# Shaping a minibinder against a response regulator receiver protein

Target, a response regulator receiver protein from Gammaproteobacteria: MTTARPTVLLCDDSRALRMLAASQLEEAGFRVVGEAGNGHEAQAQYRALKPDVVLLDLVMPECDGRQALAGILEHDPQAKVVILSSLGAQSDIEHCLRSGARSYLQKPIDPEVMERVLREVLA

Starting minibinder, 85 residues: MKPVSPRVRRDFLAEVRRERGRYTPRADAFVRRELAEFLRENGGRLPEDIWEKVRVVARRAVRKGKFEMLQAAMEDAVATLRRRQ

This is the structural model for those sequences.
Amino acid sequence: MTTARPTVLLCDDSRALRMLAASQLEEAGFRVVGEAGNGHEAQAQYRALKPDVVLLDLVMPECDGRQALAGILEHDPQAKVVILSSLGAQSDIEHCLRSGARSYLQKPIDPEVMERVLREVLA
Amino acid sequence: MKPVSPRVRRDFLAEVRRERGRYTPRADAFVRRELAEFLRENGGRLPEDIWEKVRVVARRAVRKGKFEMLQAAMEDAVATLRRRQ
């Protein structure tokens, strides 16, 4: 019996946070198929990988997460993008949700919250 | 950036073994001390916001016995401080 694990593109400029999130995602039954450290990479990786869901940090160098969100959705309006945000970024979160992001997770990421949110977005 | 000393990896793994991956106050103090020293060697001091970010990673690094996660967090801390300068 073949069970497809949902695929995730993980976008954050912090290698440590990507390693942490990847470990949590794999434990929860998701498969990290790609990583990006800036918004340009996030857009390129989305096109190449067509992941089931994108975890997208808002703060990245050169091309930030809001720009990446817009570019991904311009390419694929059905893209499932979940924003990663820091405390105090409420207006940025609201803007991204109005722009088409499906949900958000507040850093530091709680693994149980992450799994629930991703399962809901993918449902 | 100066590399993390091999001693830190050795001591991290010893700490993981001693407590079978449990993140104790001893592990917390170890991580904070080594991070502060690493930042000092790379031209910085340890702000509380950076410490909190590293601690989140360190807890999982200790539980999984994966020094590479801690190393990445320490290196990210240096990168963050350099961007603030």
């Amino acid at each position: 019996m073949t069970t497809a694990r949902p695929t995730v593109l993980l976008c954050d400029d912090s290698r440590a946070l990507r390693m942490l999130a990847a470990s949590q995602l794999e434990e929860a039954g998701f498969r990290v198929v790609g990583e990006a450290g800036n918004g340009h990479e996030a857009q390129a990786q989305y096109r190449a990988l067509k992941p089931d869901v994108v975890l997208l940090d808002l703060v990245m160098p050169e091309c930030d997460g809001r720009q990446a969100l817009a570019g991904i959705l311009e390419h694929d309006p059905q893209a499932k993008v979940v924003i990663l945000s820091s405390l105090g970024a409420q207006s940025d979160i609201e803007h991204c949700l109005r722009s088409g992001a499906r949900s958000y997770l507040q850093k530091p990421i709680d693994p149980e919250v992450m799994e629930r949110v991703l399962r809901e977005v993918l449902a | 950036m100066k590399p993390v000393s091999p001693r830190v990896r050795r001591d991290f793994l010893a700490e993981v073994r001693r407590e079978r991956g449990r993140y104790t106050p001893r592990a917390d103090a170890f991580v904070r001390r080594e991070l502060a020293e690493f930042l000092r060697e790379n031209g910085g001091r340890l702000p509380e916001d950076i410490w909190e970010k590293v601690r989140v990673v360190a807890r999982r690094a200790v539980r999984k016995g994966k020094f590479e996660m801690l190393q990445a967090a320490m290196e990210d801390a240096v990168a963050t401080l350099r961007r603030r300068q």

The site centers on a target helix, where nonpolar A16, M19 and L20 lie between charged R15 and E27. The binder meets it with helices 3 and 4. Every structure and binding verdict here comes from computation rather than experiment.

All mutations are in the binder. Each mutant is made from, and compared with, the template: the best design so far.

## Helix 4 and the start of the target helix

Which direction does affinity for the target move with A72E?

Prediction: Sharply downward. Binder A72 rests against target R15 and A16, whereas the mutant has no reliable docking position. Glutamate could in principle pair with that arginine, but the spot probably lacks room for it.

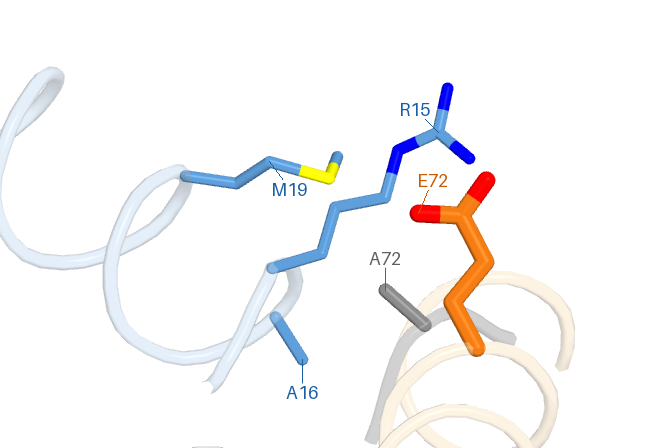
A72E beside target R15, A16 and M19, with the old side chain gray, the new one orange and target residues blue. These views use one predicted model apiece and draw its polar contacts as dashes; the text counts only contacts that most of the models share.

Does the A79V mutant hold the target more tightly?

Prediction: Seemingly not; its grip stays similar. Neither alanine nor valine at this helix 4 position keeps contact with the target, and the template is unchanged.

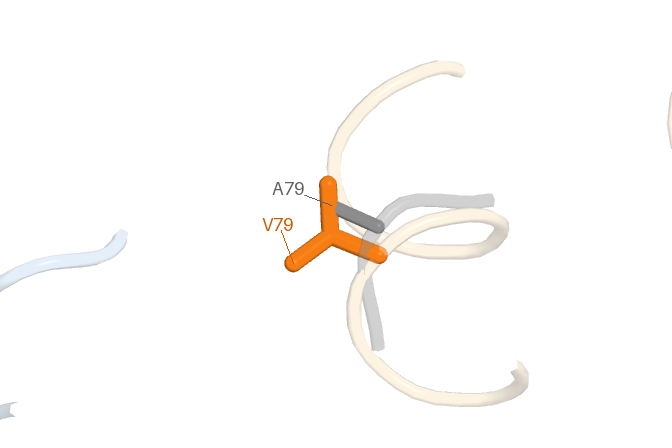
A79V, with no target residue near enough to draw.

Quick check on D76W with R83Y: gain, loss, or wash?

Prediction: A large loss. Binder D76 hydrogen-bonds to target S14 and the A16 backbone, while binder R83 has no steady partner. The mutant cannot be placed reliably. Tryptophan cannot accept hydrogen bonds as aspartate does, a plausible cause, although R83Y may contribute.

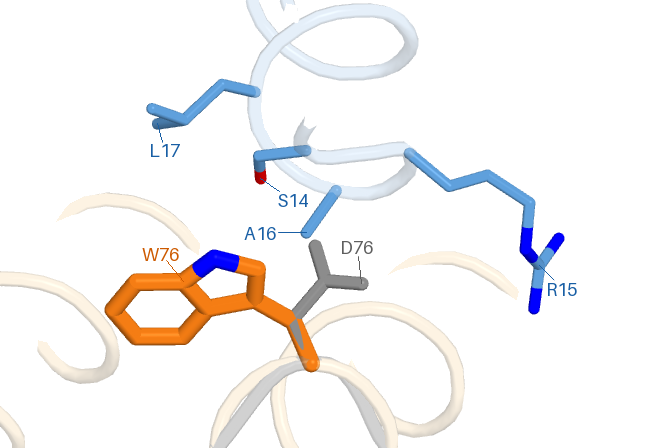
D76W overlaid on the template's pose, near target S14, R15, A16 and L17.

## Helices 3 and 4 across the site

With R60L and A72W, is binding tightened or loosened?

Prediction: Greatly loosened, by the look of it. Binder R60, on helix 3, lies against target L20, S23 and Q24, hydrogen-bonding to S23 and forming a salt bridge with E27. No convincing complex emerges for the mutant. Leucine cannot make those polar links, and tryptophan may crowd target R15 and A16.

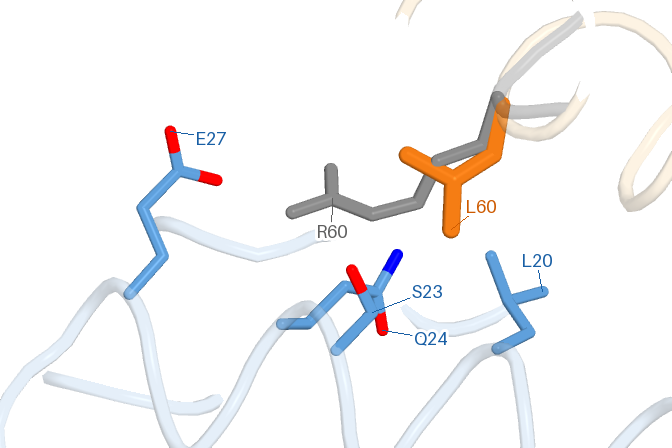
R60L overlaid on the template's pose, near target L20, S23, Q24 and E27.

Do R60G and A72M strengthen or weaken the complex?

Prediction: They weaken it severely. Glycine removes the side chain reaching target S23, methionine adds bulk beside target A16, and docking becomes uncertain. Crowding at position 72 again fits, though the effects cannot be separated.

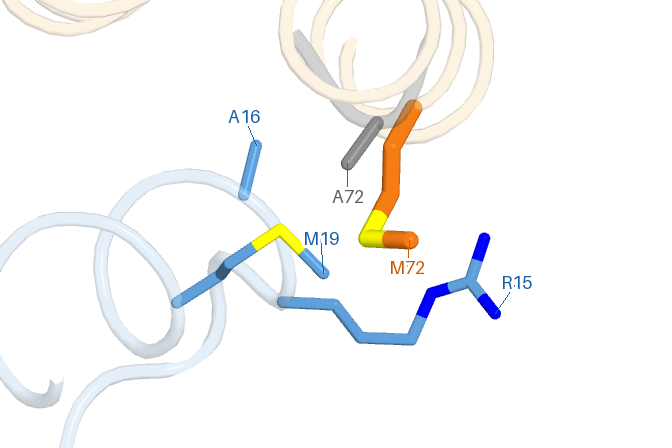
A72M beside target R15, A16 and M19.

Which way does affinity move with M69V and E75D?

Prediction: Far downward. On helix 4, binder M69 covers target M19 and L20, and binder E75 pairs with target R15. The mutant finds no dependable fit. Both mutations keep the general chemistry but shorten the side chain, suggesting that reach matters for at least one.

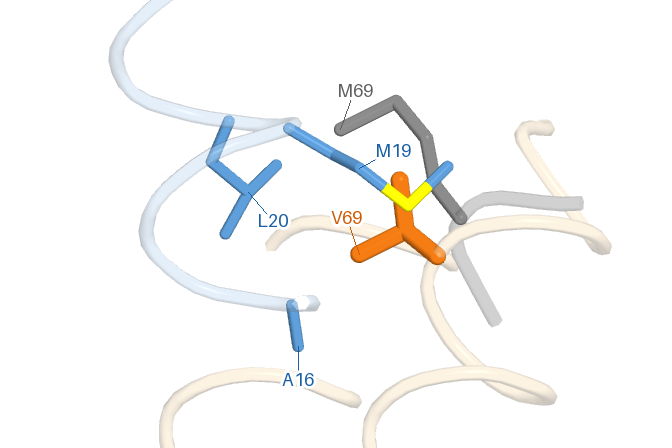
M69V beside target A16, M19 and L20.

Does the mutant with R60K and E75N hold on more tightly?

Prediction: Seemingly not; its grip loosens drastically. The original residues form salt bridges with target E27 and R15, respectively, while the mutant's placement is unresolved. Lysine keeps its charge with fewer hydrogen-bond options, and asparagine is neutral. Either could matter.

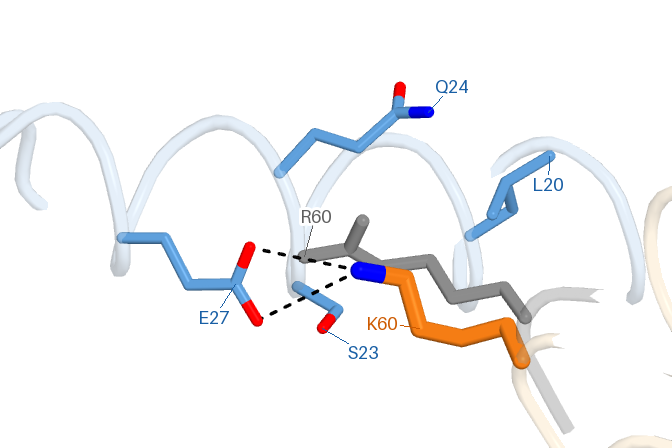
R60K beside target L20, S23, Q24 and E27.

Are V57D and A73Y together a gain, a loss, or a wash?

Prediction: A heavy loss. Binder V57 only grazes target A16 and L20, and binder A73 brushes that same alanine, yet the mutant has no trustworthy pose. This nonpolar patch may tolerate charge or bulk poorly.

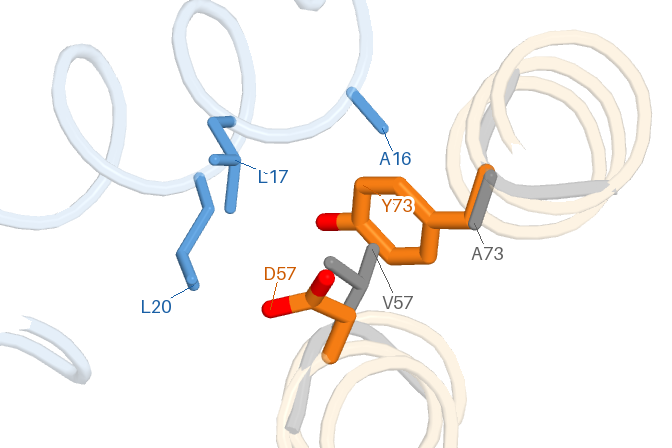
V57D and A73Y overlaid on the template's pose, near target A16, L17 and L20.

## In and around the contact face

With M74F and A79V, is binding tightened or loosened?

Prediction: Tightened, by the look of it. Neither helix 4 position steadily touches the target before or after, but binder E68 now leans on target M19. Since A79V alone changes little, M74F probably drives the gain, perhaps through packing within the binder. Both mutations enter the template.

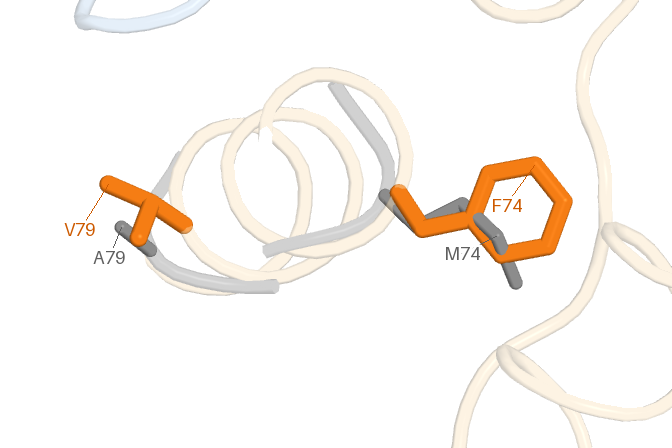
M74F and A79V, with no target residue near enough to draw.

Do D11E and V57L strengthen or weaken the complex?

Prediction: They weaken it greatly. Binder V57 sits against target L20 in this template, while binder D11, on helix 1, has no lasting target contact. The mutant lacks a clear docking position. Leucine may be too large here, though D11E is not tested alone.

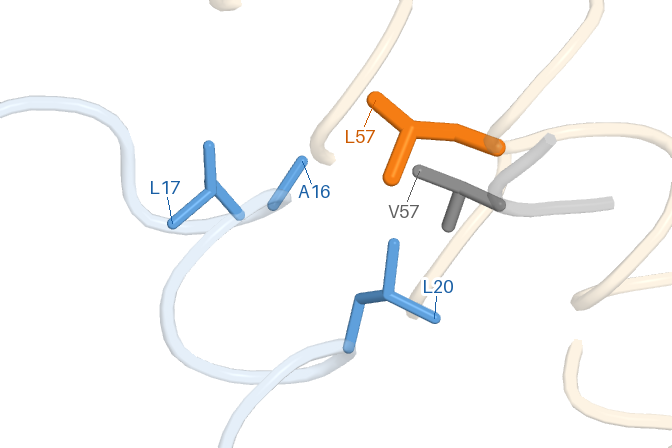
V57L beside target A16, L17 and L20.

Where does affinity go with R60K and E75K?

Prediction: Steeply downward. The template's salt bridges to target E27 and R15 give way to an uncertain pose. Lysine at 75 may repel target R15, but R60K also appears in the earlier loss with E75N and could share responsibility.

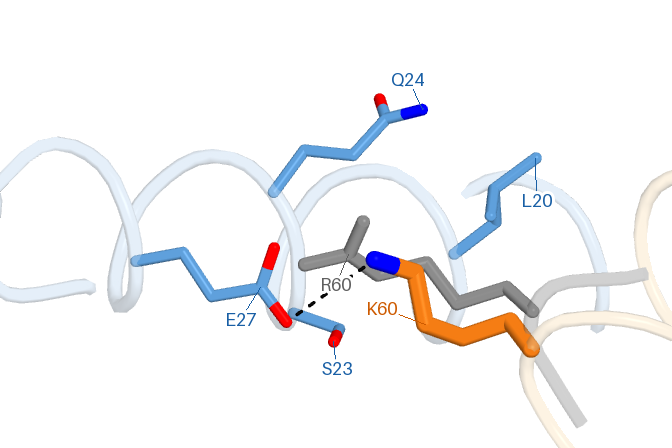
R60K near target L20, S23, Q24 and E27.

Does the K53M mutant hold the target more tightly?

Prediction: Seemingly yes. Binder K53, on helix 3, has no steady partner, whereas methionine settles against target L17. Binder V57 also gains packing with target A16, though binder E68 eases off target M19. A flexible nonpolar chain likely suits the leucine better than a charged one. K53M joins the template.

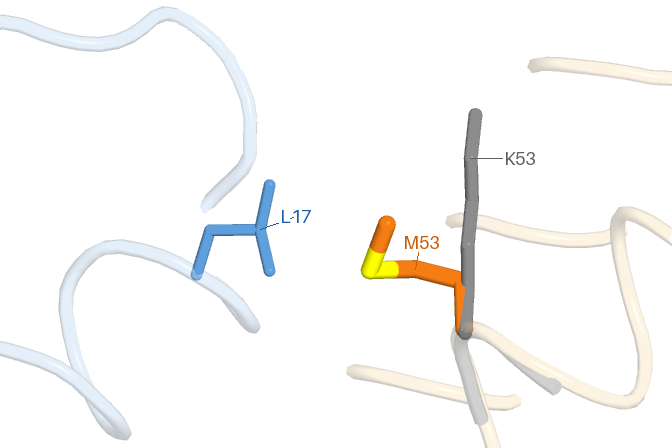
K53M beside target L17.

Quick check on M53R with E68V: gain, loss, or wash?

Prediction: Loss. Valine at 68 presses against target M19, which glutamate only skims, but arginine at 53 gives up target L17. As lysine also misses that leucine, the lost contact plausibly outweighs the new one.

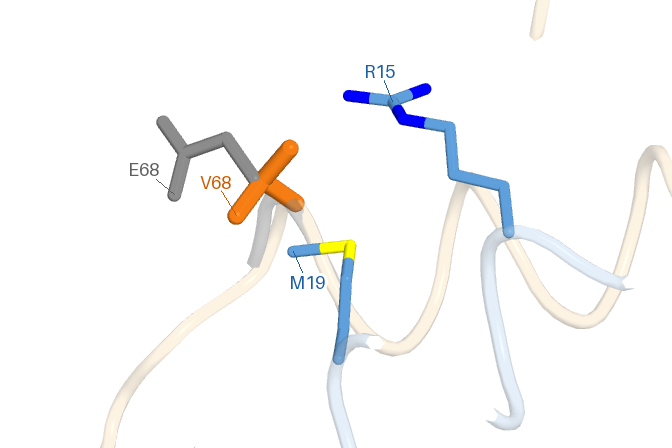
E68V beside target R15 and M19.

With W51K, is binding tightened or loosened?

Prediction: Loosened, apparently. Neither residue at this helix 3 position steadily contacts the target. Binder R63 loses its salt bridge to target E27, while binder D76 gains packing against target A16. The effect looks indirect; tryptophan may help position the helix.

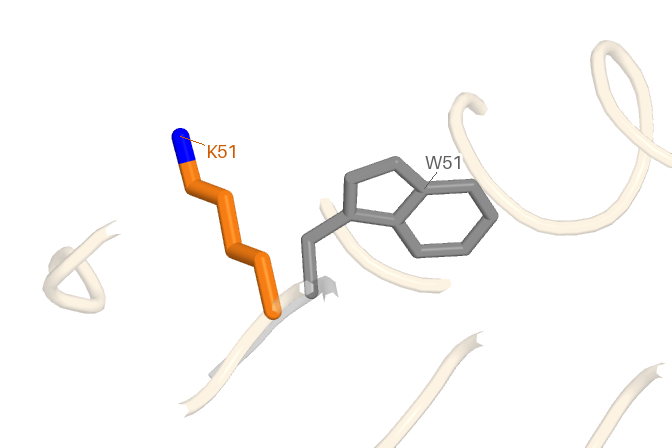
W51K, with no target residue near enough to draw.

## Along the target helix from M19 to E27

Do R7E and R60E strengthen or weaken the complex?

Prediction: They strengthen it. Binder E60 retains packing with target L20 and S23 and the hydrogen bond to S23, but loses Q24 and trades the E27 salt bridge for a nearby like charge. Binder K64 gains a hydrogen bond to target S23. Binder position 7, on helix 1, has no steady target contact either way. These contacts do not fully explain the gain, and neither mutation can be credited alone. Both enter the template.

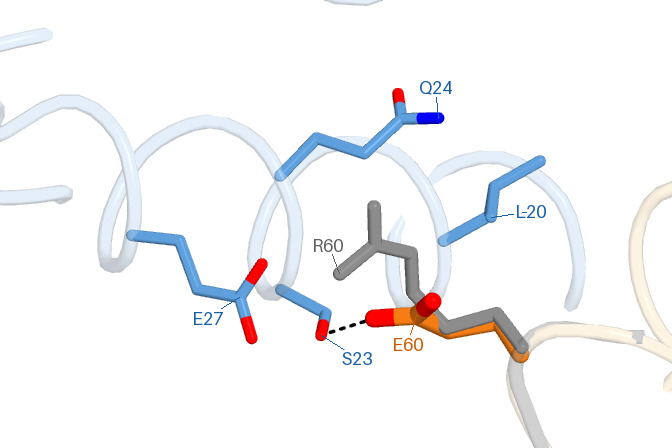
R60E beside target L20, S23, Q24 and E27.

Which direction does affinity move with M69Q?

Prediction: Sharply downward. Glutamine still meets target M19 but loses L20, and binder E60 stops packing against target S23. Because glutamine is close to methionine in length, nonpolar character appears to matter here.

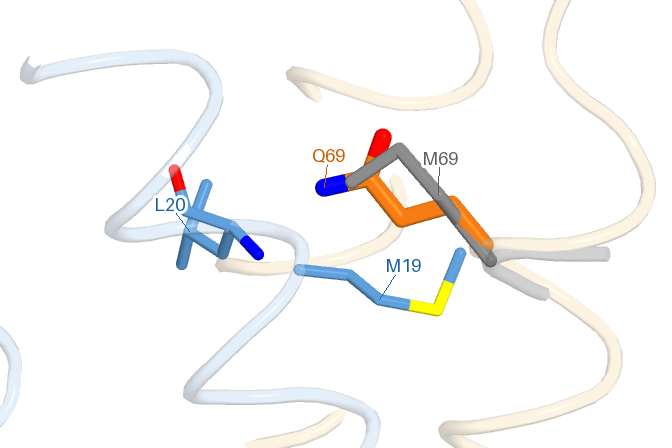
M69Q beside target M19 and L20.

Does the mutant with M69E and R83M hold on more tightly?

Prediction: Seemingly not; its grip is far looser. In this template, binder R83 forms a salt bridge with target D13. Methionine cannot replace that link, and glutamate at 69 brings charge to target M19 and L20. Either may explain why no reliable complex emerges.

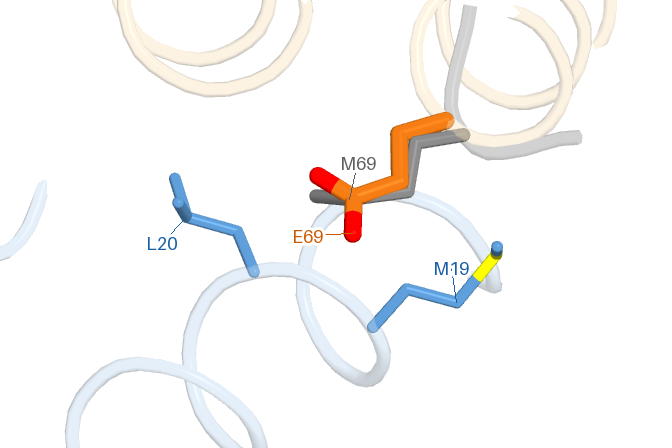
M69E beside target M19 and L20.

Are M69D and A72V a gain, a loss, or a wash?

Prediction: A large loss. Aspartate keeps target M19 but loses L20, while valine keeps target R15 and A16 and adds M19. Binder E60 lets go of target S23, and binder D76 swaps its hydrogen bond to the target A16 backbone for packing. Charge at 69, bulk at 72, or both may shift the fit.

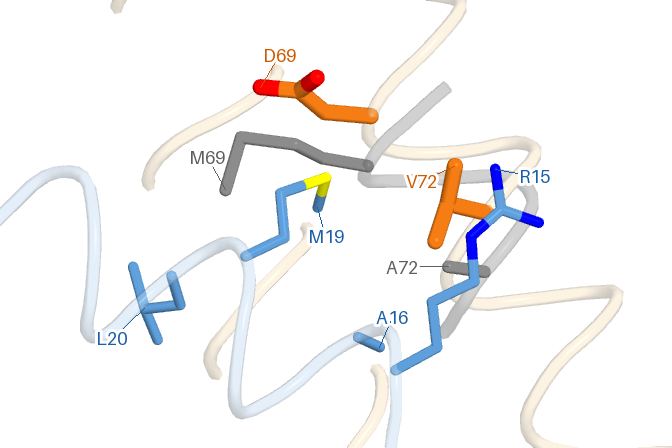
A72V and M69D beside target R15, A16, M19 and L20.

With R63P, is binding tightened or loosened?

Prediction: Loosened, by the look of it. Proline forfeits the salt bridge to target E27 and finds no new partner. Target S23 gains a hydrogen bond from binder K66, but loses the one from binder K64 and its packing with binder E60. Proline may also distort helix 3.

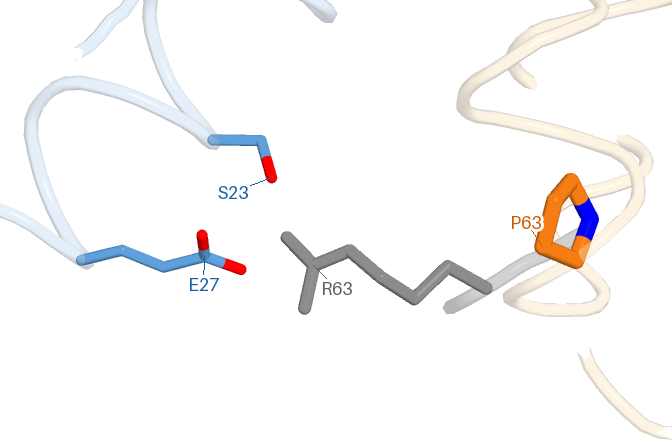
R63P beside target S23 and E27.

## The whole interface

The best design carries R7E, K53M, R60E, M74F and A79V. It is predicted to bind far better than the start, with a confidently modelled interface.

Final sequence: MKPVSPEVRRDFLAEVRRERGRYTPRADAFVRRELAEFLRENGGRLPEDIWEMVRVVAREAVRKGKFEMLQAAFEDAVVTLRRRQ

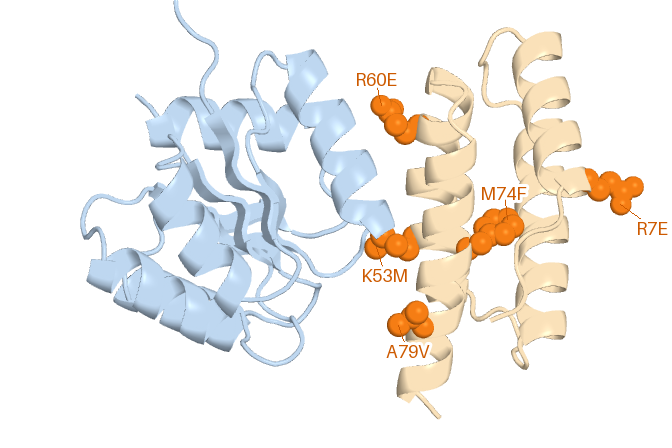
The final complex, with the target pale blue, the binder pale orange and side chains that differ from the start as orange spheres.

The predictions favor a closely fitted nonpolar center: binder M69 on target M19 and L20, binder M53 on target L17, and compact binder V57 and A72 against target A16. Binder V56 adds packing with target P108, and binder E68 with target M19.

Around this center, they favor polar partners: binder D76 accepting hydrogen bonds at target S14 and A16, binder R83 pairing with target D13, and positive binder R63 and K64 facing target E27. Position 60 can be arginine or glutamate, both of which cover target L20 and hydrogen-bond to S23. Aromatic binder W51 and F74 seem to help indirectly.

The predictions discourage polar residues at 69, positive charge at 53 and proline at 63. On the less certain evidence of paired mutations, they also discourage enlarging binder A72 or A73 and replacing binder V57, E75 or D76.